# Substitutions in a minibinder against peptide-methionine (R)-S-oxide reductase

Target, peptide-methionine (R)-S-oxide reductase: MDTHTRQYPVTFTDAEWRQRLTPEQYQVMRQHGTERPGTCALLHEKRQGTFSCAGCGQPLFTNSRKFESGTGWPSFDEPLEGAVETTTDRSYGMVRTEVHCSRCGSHLGHVFPDGPPPSHNRYCINGVAMDFTPA

Starting minibinder: DELVEKFRNKVYEEGKKYFEKYGSEDSPHNYDDEHVFDIFIAEVVPYRYRMKMSKKSREKLKKIFIEMMKELRRLRQ

Here is the predicted structure of the unmutated complex.
């Protein structure tokens, strides 16, 4: 089940989303695209702080949960409580678990079960979908 | 190298599934084969092996994927 059947606390029209987001952000966050790996500045962000949804500003992850995965996308082992929701993604002939913002429904990335203990989760998140605020 | 051989068949299997689904149609975003490979490697290679994989080894797997996609397209005609 994808996100278009759920009503989210923050909603905008398609035109409003296009005004709020850059073309690349829109393609990723509203059209379920994937940024090319290794391209975003947040990949190497190491300061204390918070990664928030670029669409609505909801805090999603903290730097303490970020780890180096070698994939070229920012990776986290755990989101902030209640910050994300998941659905099954069957695109590209694969079955993946899609991750989106619980507040506005914008696509963020995918979660994989190969992450570090104790969670064993790897939240692989498009860097363009997030803004960082240093602590 | 050992990581290329370890994941060669998995890249082939996933690429074949992708081709069977989209071989004569546009993929969801019309990404080129290199971009599609970048999506696949995040799925088919667990991050612990990905961390050990050299740039050269990654490029070998990418080449295998791209050559397979070209061959599958040629055979479809």

All structures and outcomes here were predicted by computation, and none was measured in an experiment.

## F40L

F40L was predicted to diminish binding. In the binder's second helix, F40 had rested against target M94. Leucine may have been too small to replace the ring, but the variant could not be placed reliably enough to tell. The starting design remained the running best.

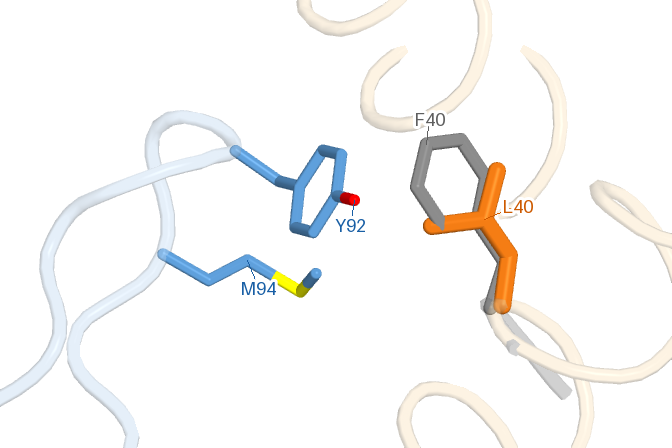
F40L near target Y92 and M94, with the old side chain gray, the new one orange and target residues blue. Throughout, dashed lines are the polar contacts of just the one model drawn; some don't hold up in repeat predictions, and the text doesn't count them.

## I39L

I39L gave a predicted gain and became the running best. This second-helix residue kept its contact with target T34 but exchanged target Y92 for W73. Moving the branch point away from the backbone may have helped it reach the tryptophan.

The whole binder also shifted. Its K17 now lay against target G93 and M94 and hydrogen-bonded to the G93 backbone, while its Y18, K21 and Y22 lost contacts with target R90 and Y92.

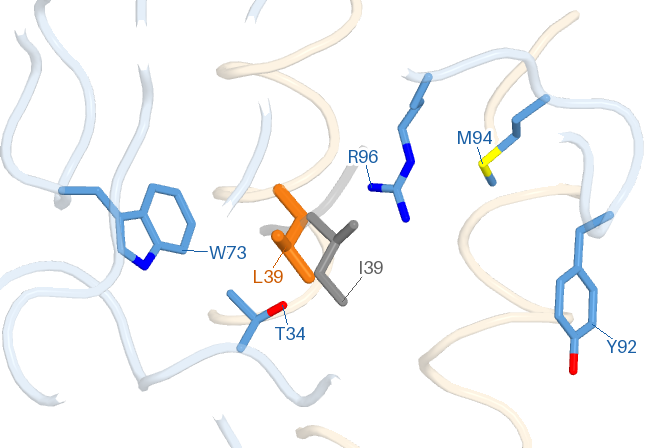
I39L with target T34, W73, Y92, M94 and R96.

## K17F

The calculation disfavored K17F. In the binder's first helix, phenylalanine still touched target G93 and M94 but could not donate lysine's hydrogen bond to the G93 backbone, a plausible cost in this setting.

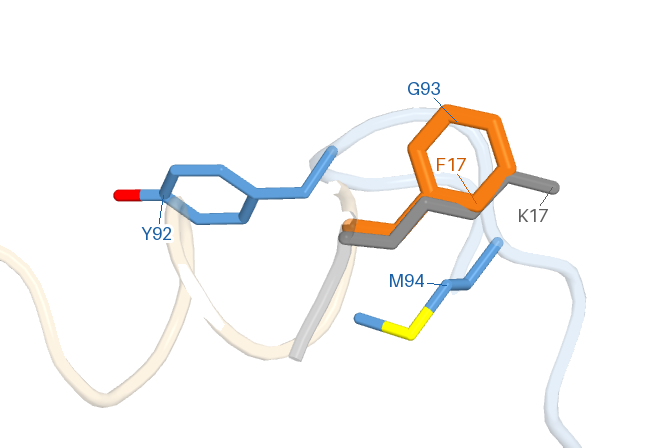
K17F beside target Y92, G93 and M94.

## L39P

L39P was predicted to be severely damaging. Leucine had nestled against target T34 and W73, whereas the variant had no dependable bound position. Proline lacks a backbone amide hydrogen and probably disrupted the second helix.

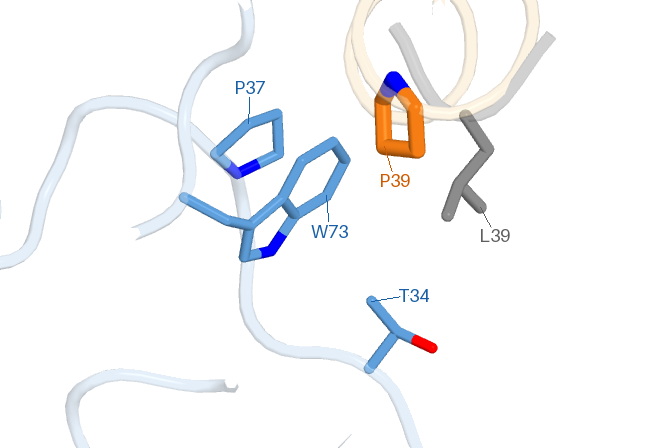
L39P laid onto the earlier design's pose, with target T34, P37 and W73.

## L39E

The L39E variant was expected to be a weaker binder. Glutamate still reached target T34 and W73 and added a hydrogen bond to T34, which binder Y31 now also leaned against. Partly burying a charge beside the tryptophan likely cost more than that bond returned.

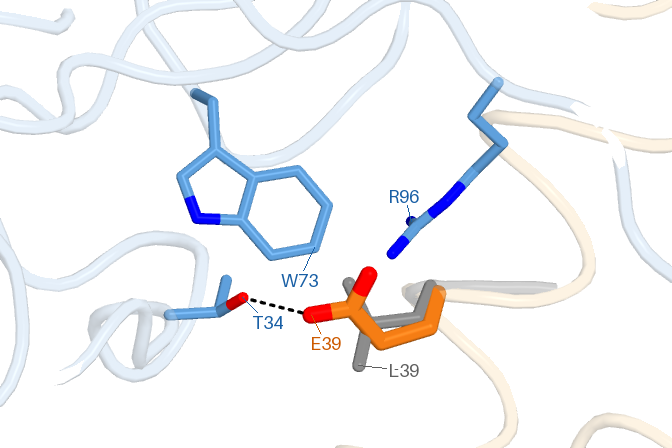
L39E with target T34, W73 and R96.

## H35F

H35F was predicted to boost binding and joined I39L in the running best. The second-helix histidine had touched target R36 and P37 and hydrogen-bonded to the backbone of target E35. Phenylalanine gave up the bond but spread along the target loop from T34 to P37, suggesting that broad nonpolar coverage was worth more here.

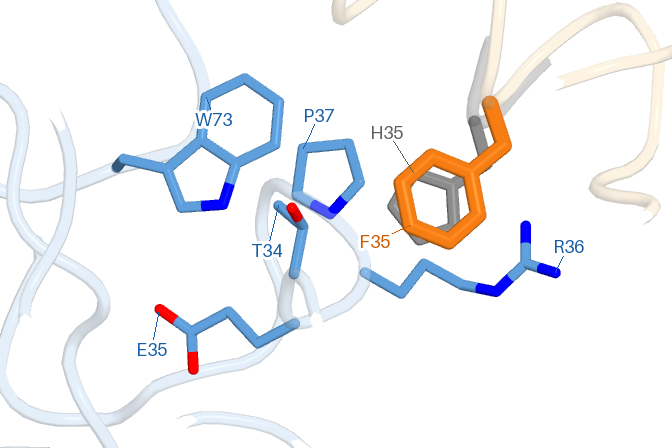
H35F with target T34, E35, R36, P37 and W73.

## L39I + E43K + R50L

L39I + E43K + R50L brought a large predicted loss. Isoleucine preserved the contact with target W73. Lysine at binder position 43, however, replaced a salt bridge to target R96 with a close pairing of positive charges.

In the third helix, leucine at 50 still touched target T71 but lost arginine's salt bridge to target D114 and hydrogen bond to the target S69 backbone. The lost charge pairs were likely culprits, though their separate effects were unknown.

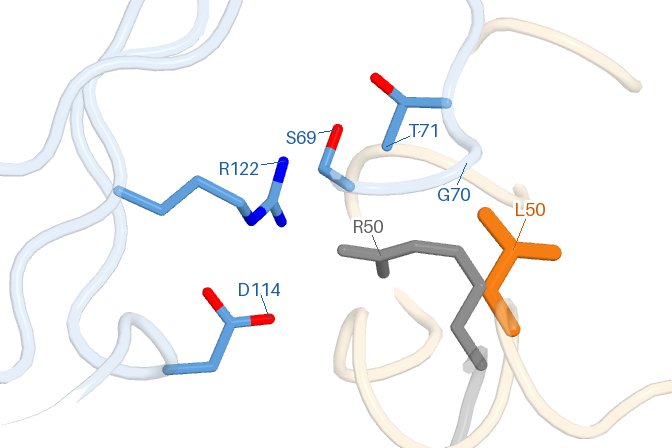
R50L among target S69, G70, T71, D114 and R122.

## K17L + Y31A + R58K

K17L + Y31A + R58K was disfavored by the calculation. Each substitution removed a hydrogen bond to the target's backbone: K17L to G93, Y31A in the binder's loop to T34, and R58K in its fourth helix to G70. Binder R50 also lost its salt bridge to target D114. Any of these losses could have contributed.

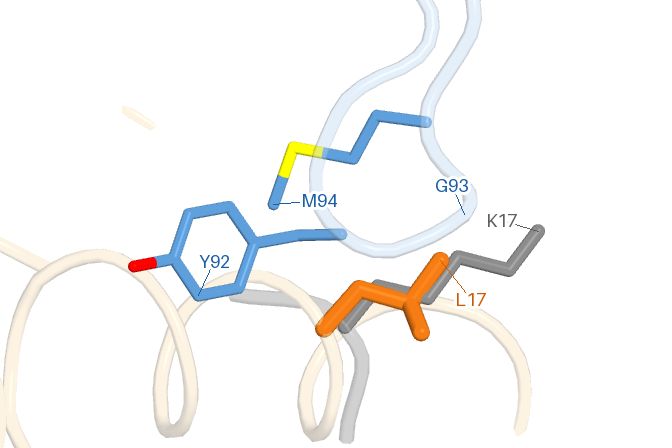
K17L near target Y92, G93 and M94.

## K17L + V45K + Y47H

K17L + V45K + Y47H was predicted to diminish binding sharply. Leucine again lacked the bond to target G93. Binder V45, in a loop, had only grazed target D114, and lysine found no lasting partner.

Y47, in the binder's third helix, had lain against target F67, S69, D114 and P116, with a backbone hydrogen bond to D114. The smaller histidine retained only a touch on D114. This shrunken footprint may have mattered, but it was not tested alone.

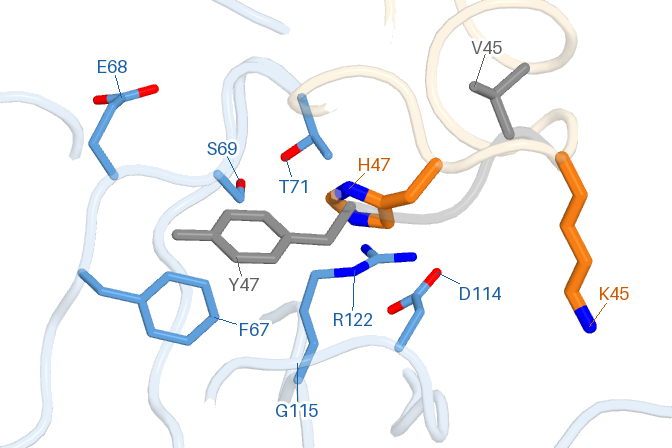
Y47H and V45K with target F67, E68, S69, T71, D114, G115 and R122.

## K17F in the I39L + H35F background

Here K17F produced a large predicted loss. The ring met target S91, Y92 and M94, but the bond to target G93 disappeared. Binder K21 also lost its salt bridge to target D89 and its contact with M94, and binder F35 left target T34. Accommodating the ring seemed to disturb other interactions.

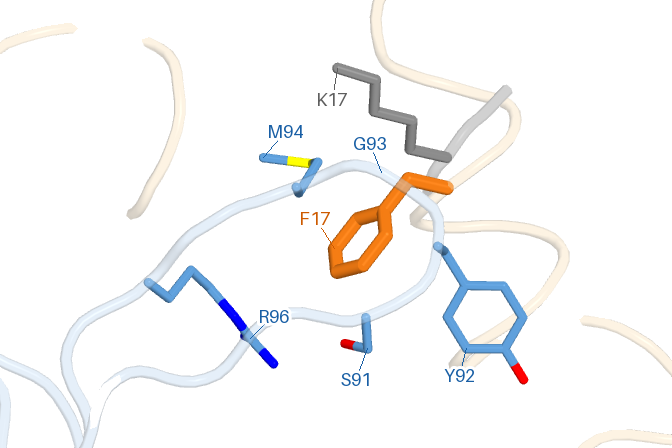
K17F with target S91, Y92, G93, M94 and R96.

## E43K + R50Q + R58N

The E43K + R50Q + R58N variant was expected to be a much weaker binder. The original side chains had formed salt bridges to target R96 and D114 and a hydrogen bond to the target G70 backbone, respectively. Reversing or removing their charges plausibly undid these links, but the modelled complex was too uncertain to show new contacts.

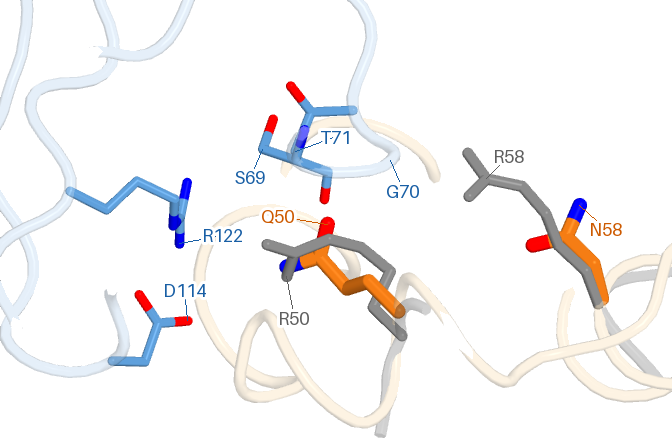
R50Q and R58N laid onto the earlier design's pose, with target S69, G70, T71, D114 and R122.

## L39N

L39N was predicted to be damaging. Where leucine had pressed against target W73, asparagine only brushed it and T34, and binder R58 lost its bond to target G70. As with glutamate, a polar side chain seemed ill suited to this aromatic surface.

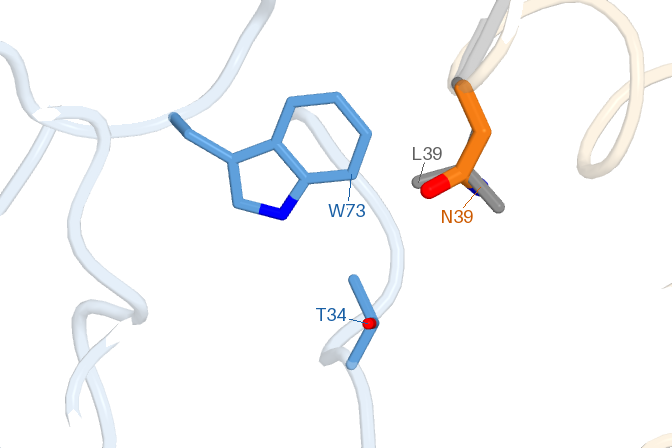
L39N beside target T34 and W73.

## K16E

K16E was predicted to be tolerated, with essentially no change, and was not carried forward. Neither side chain at this first-helix position made lasting contact with the target, which probably explained why reversing the charge mattered so little.

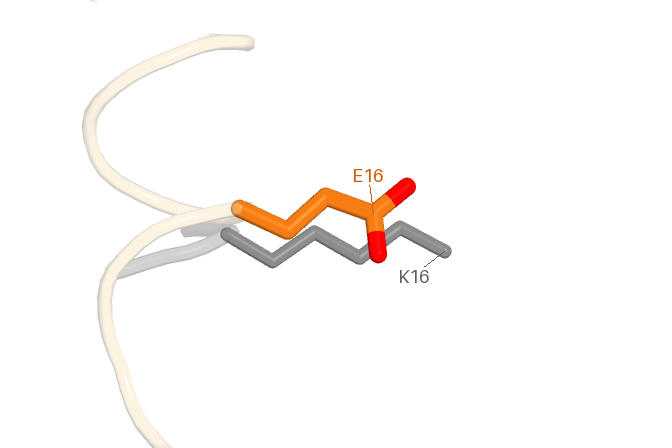
K16E, with no target residue close enough to be drawn.

## E14N + K17F + H29F

E14N + K17F + H29F was predicted to be advantageous, and all three substitutions entered the running best. In the first helix, N14 touched target M94, where glutamate had made no persistent contact. F17 lost the bond to target G93 but covered target S91, Y92, M94 and R96. In the binder's loop, F29 settled against target Q27, H32 and G33, whereas histidine had only skimmed H32.

K17F alone had been strongly disfavored in the same background, so the predicted gain depended on one or both of its companions. The added contact surface may have outweighed the lost polar links, which again included binder K21's salt bridge to target D89.

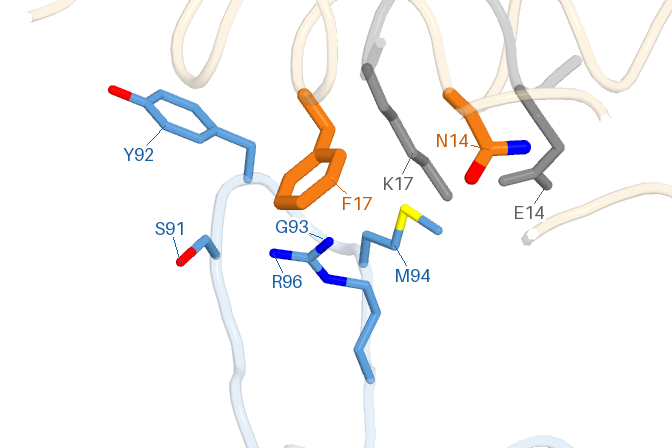
K17F and E14N with target S91, Y92, G93, M94 and R96.

## F17Y

F17Y led to a predicted loss. Tyrosine kept all of phenylalanine's contacts and added hydrogen bonds to target D89 and R96, so the contacts did not explain the result. Stripping water from these polar groups may have cost more than pairing them returned.

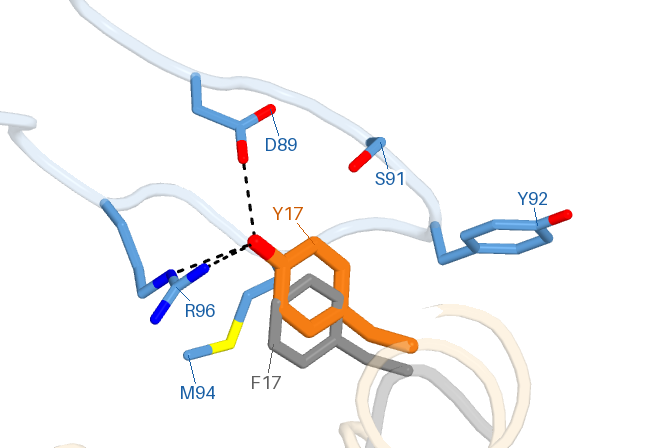
F17Y with target D89, S91, Y92, M94 and R96.

## F17I

The calculation strongly disfavored F17I. Isoleucine touched target Y92 and M94 but no longer reached S91 or R96. Binder K16 also left target Y92, and binder F29 left target Q27. In this background, a short branched side chain apparently could not replace the broad ring.

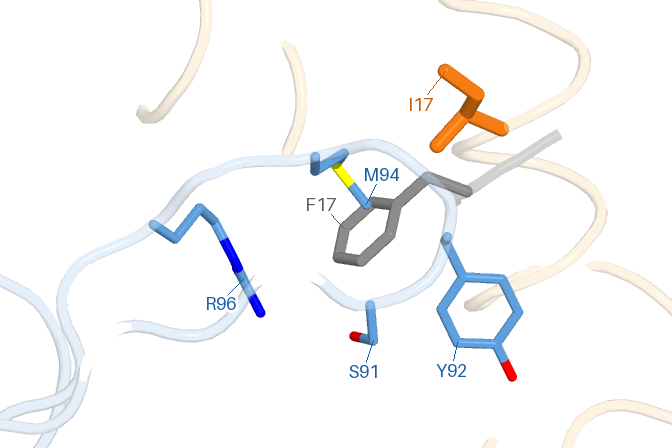
F17I with target S91, Y92, M94 and R96.

## Y18W

Y18W was predicted to diminish binding greatly. The first-helix tyrosine had rested on target M94, which tryptophan scarcely reached. The bulkier ring may have fitted poorly, though this small change in contacts did not account for the size of the effect.

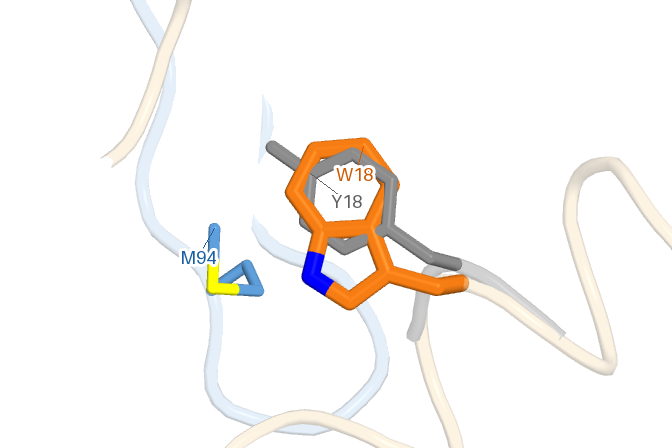
Y18W beside target M94.

## The final design

The best design overall carried E14N + K17F + H29F + H35F + I39L. It was expected to be a much stronger binder than the start, and its interface was modelled with confidence.

Final minibinder: DELVEKFRNKVYENGKFYFEKYGSEDSPFNYDDEFVFDLFIAEVVPYRYRMKMSKKSREKLKKIFIEMMKELRRLRQ

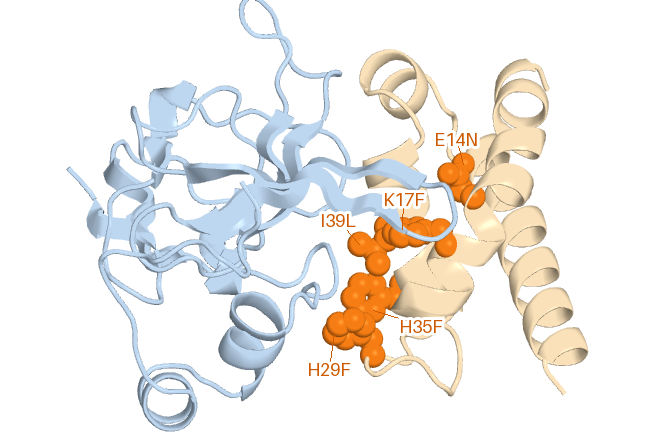
The whole final complex, with the target pale blue, the binder pale orange and side chains that differ from the start as orange spheres.

## What this target wants from a binder

The predictions favored nonpolar coverage of the target's T34 to P37 loop and W73, with phenylalanine at binder position 35 and leucine at 39. Polar residues at 39, and especially proline, were disfavored. In the second helix, F40 was also preferred to leucine.

Along target S91 to R96, the calculation preferred binder Y18 to tryptophan and F17 to tyrosine or isoleucine. Phenylalanine displaced lysine at 17 only in company with N14 and F29, so these three are best kept together.

The favored designs also paired binder E43 with target R96 and binder R50 with target D114, and retained binder Y47 and Y31 with their hydrogen bonds to the target. These positions were changed only in combinations, all disfavored, so their individual importance remained uncertain.

Overall, the predictions favored well-fitted nonpolar side chains alongside complementary charges. They argued against placing a positive charge next to target R96, and against adding hydrogen bonds by making binder position 17 a tyrosine or 39 a glutamate.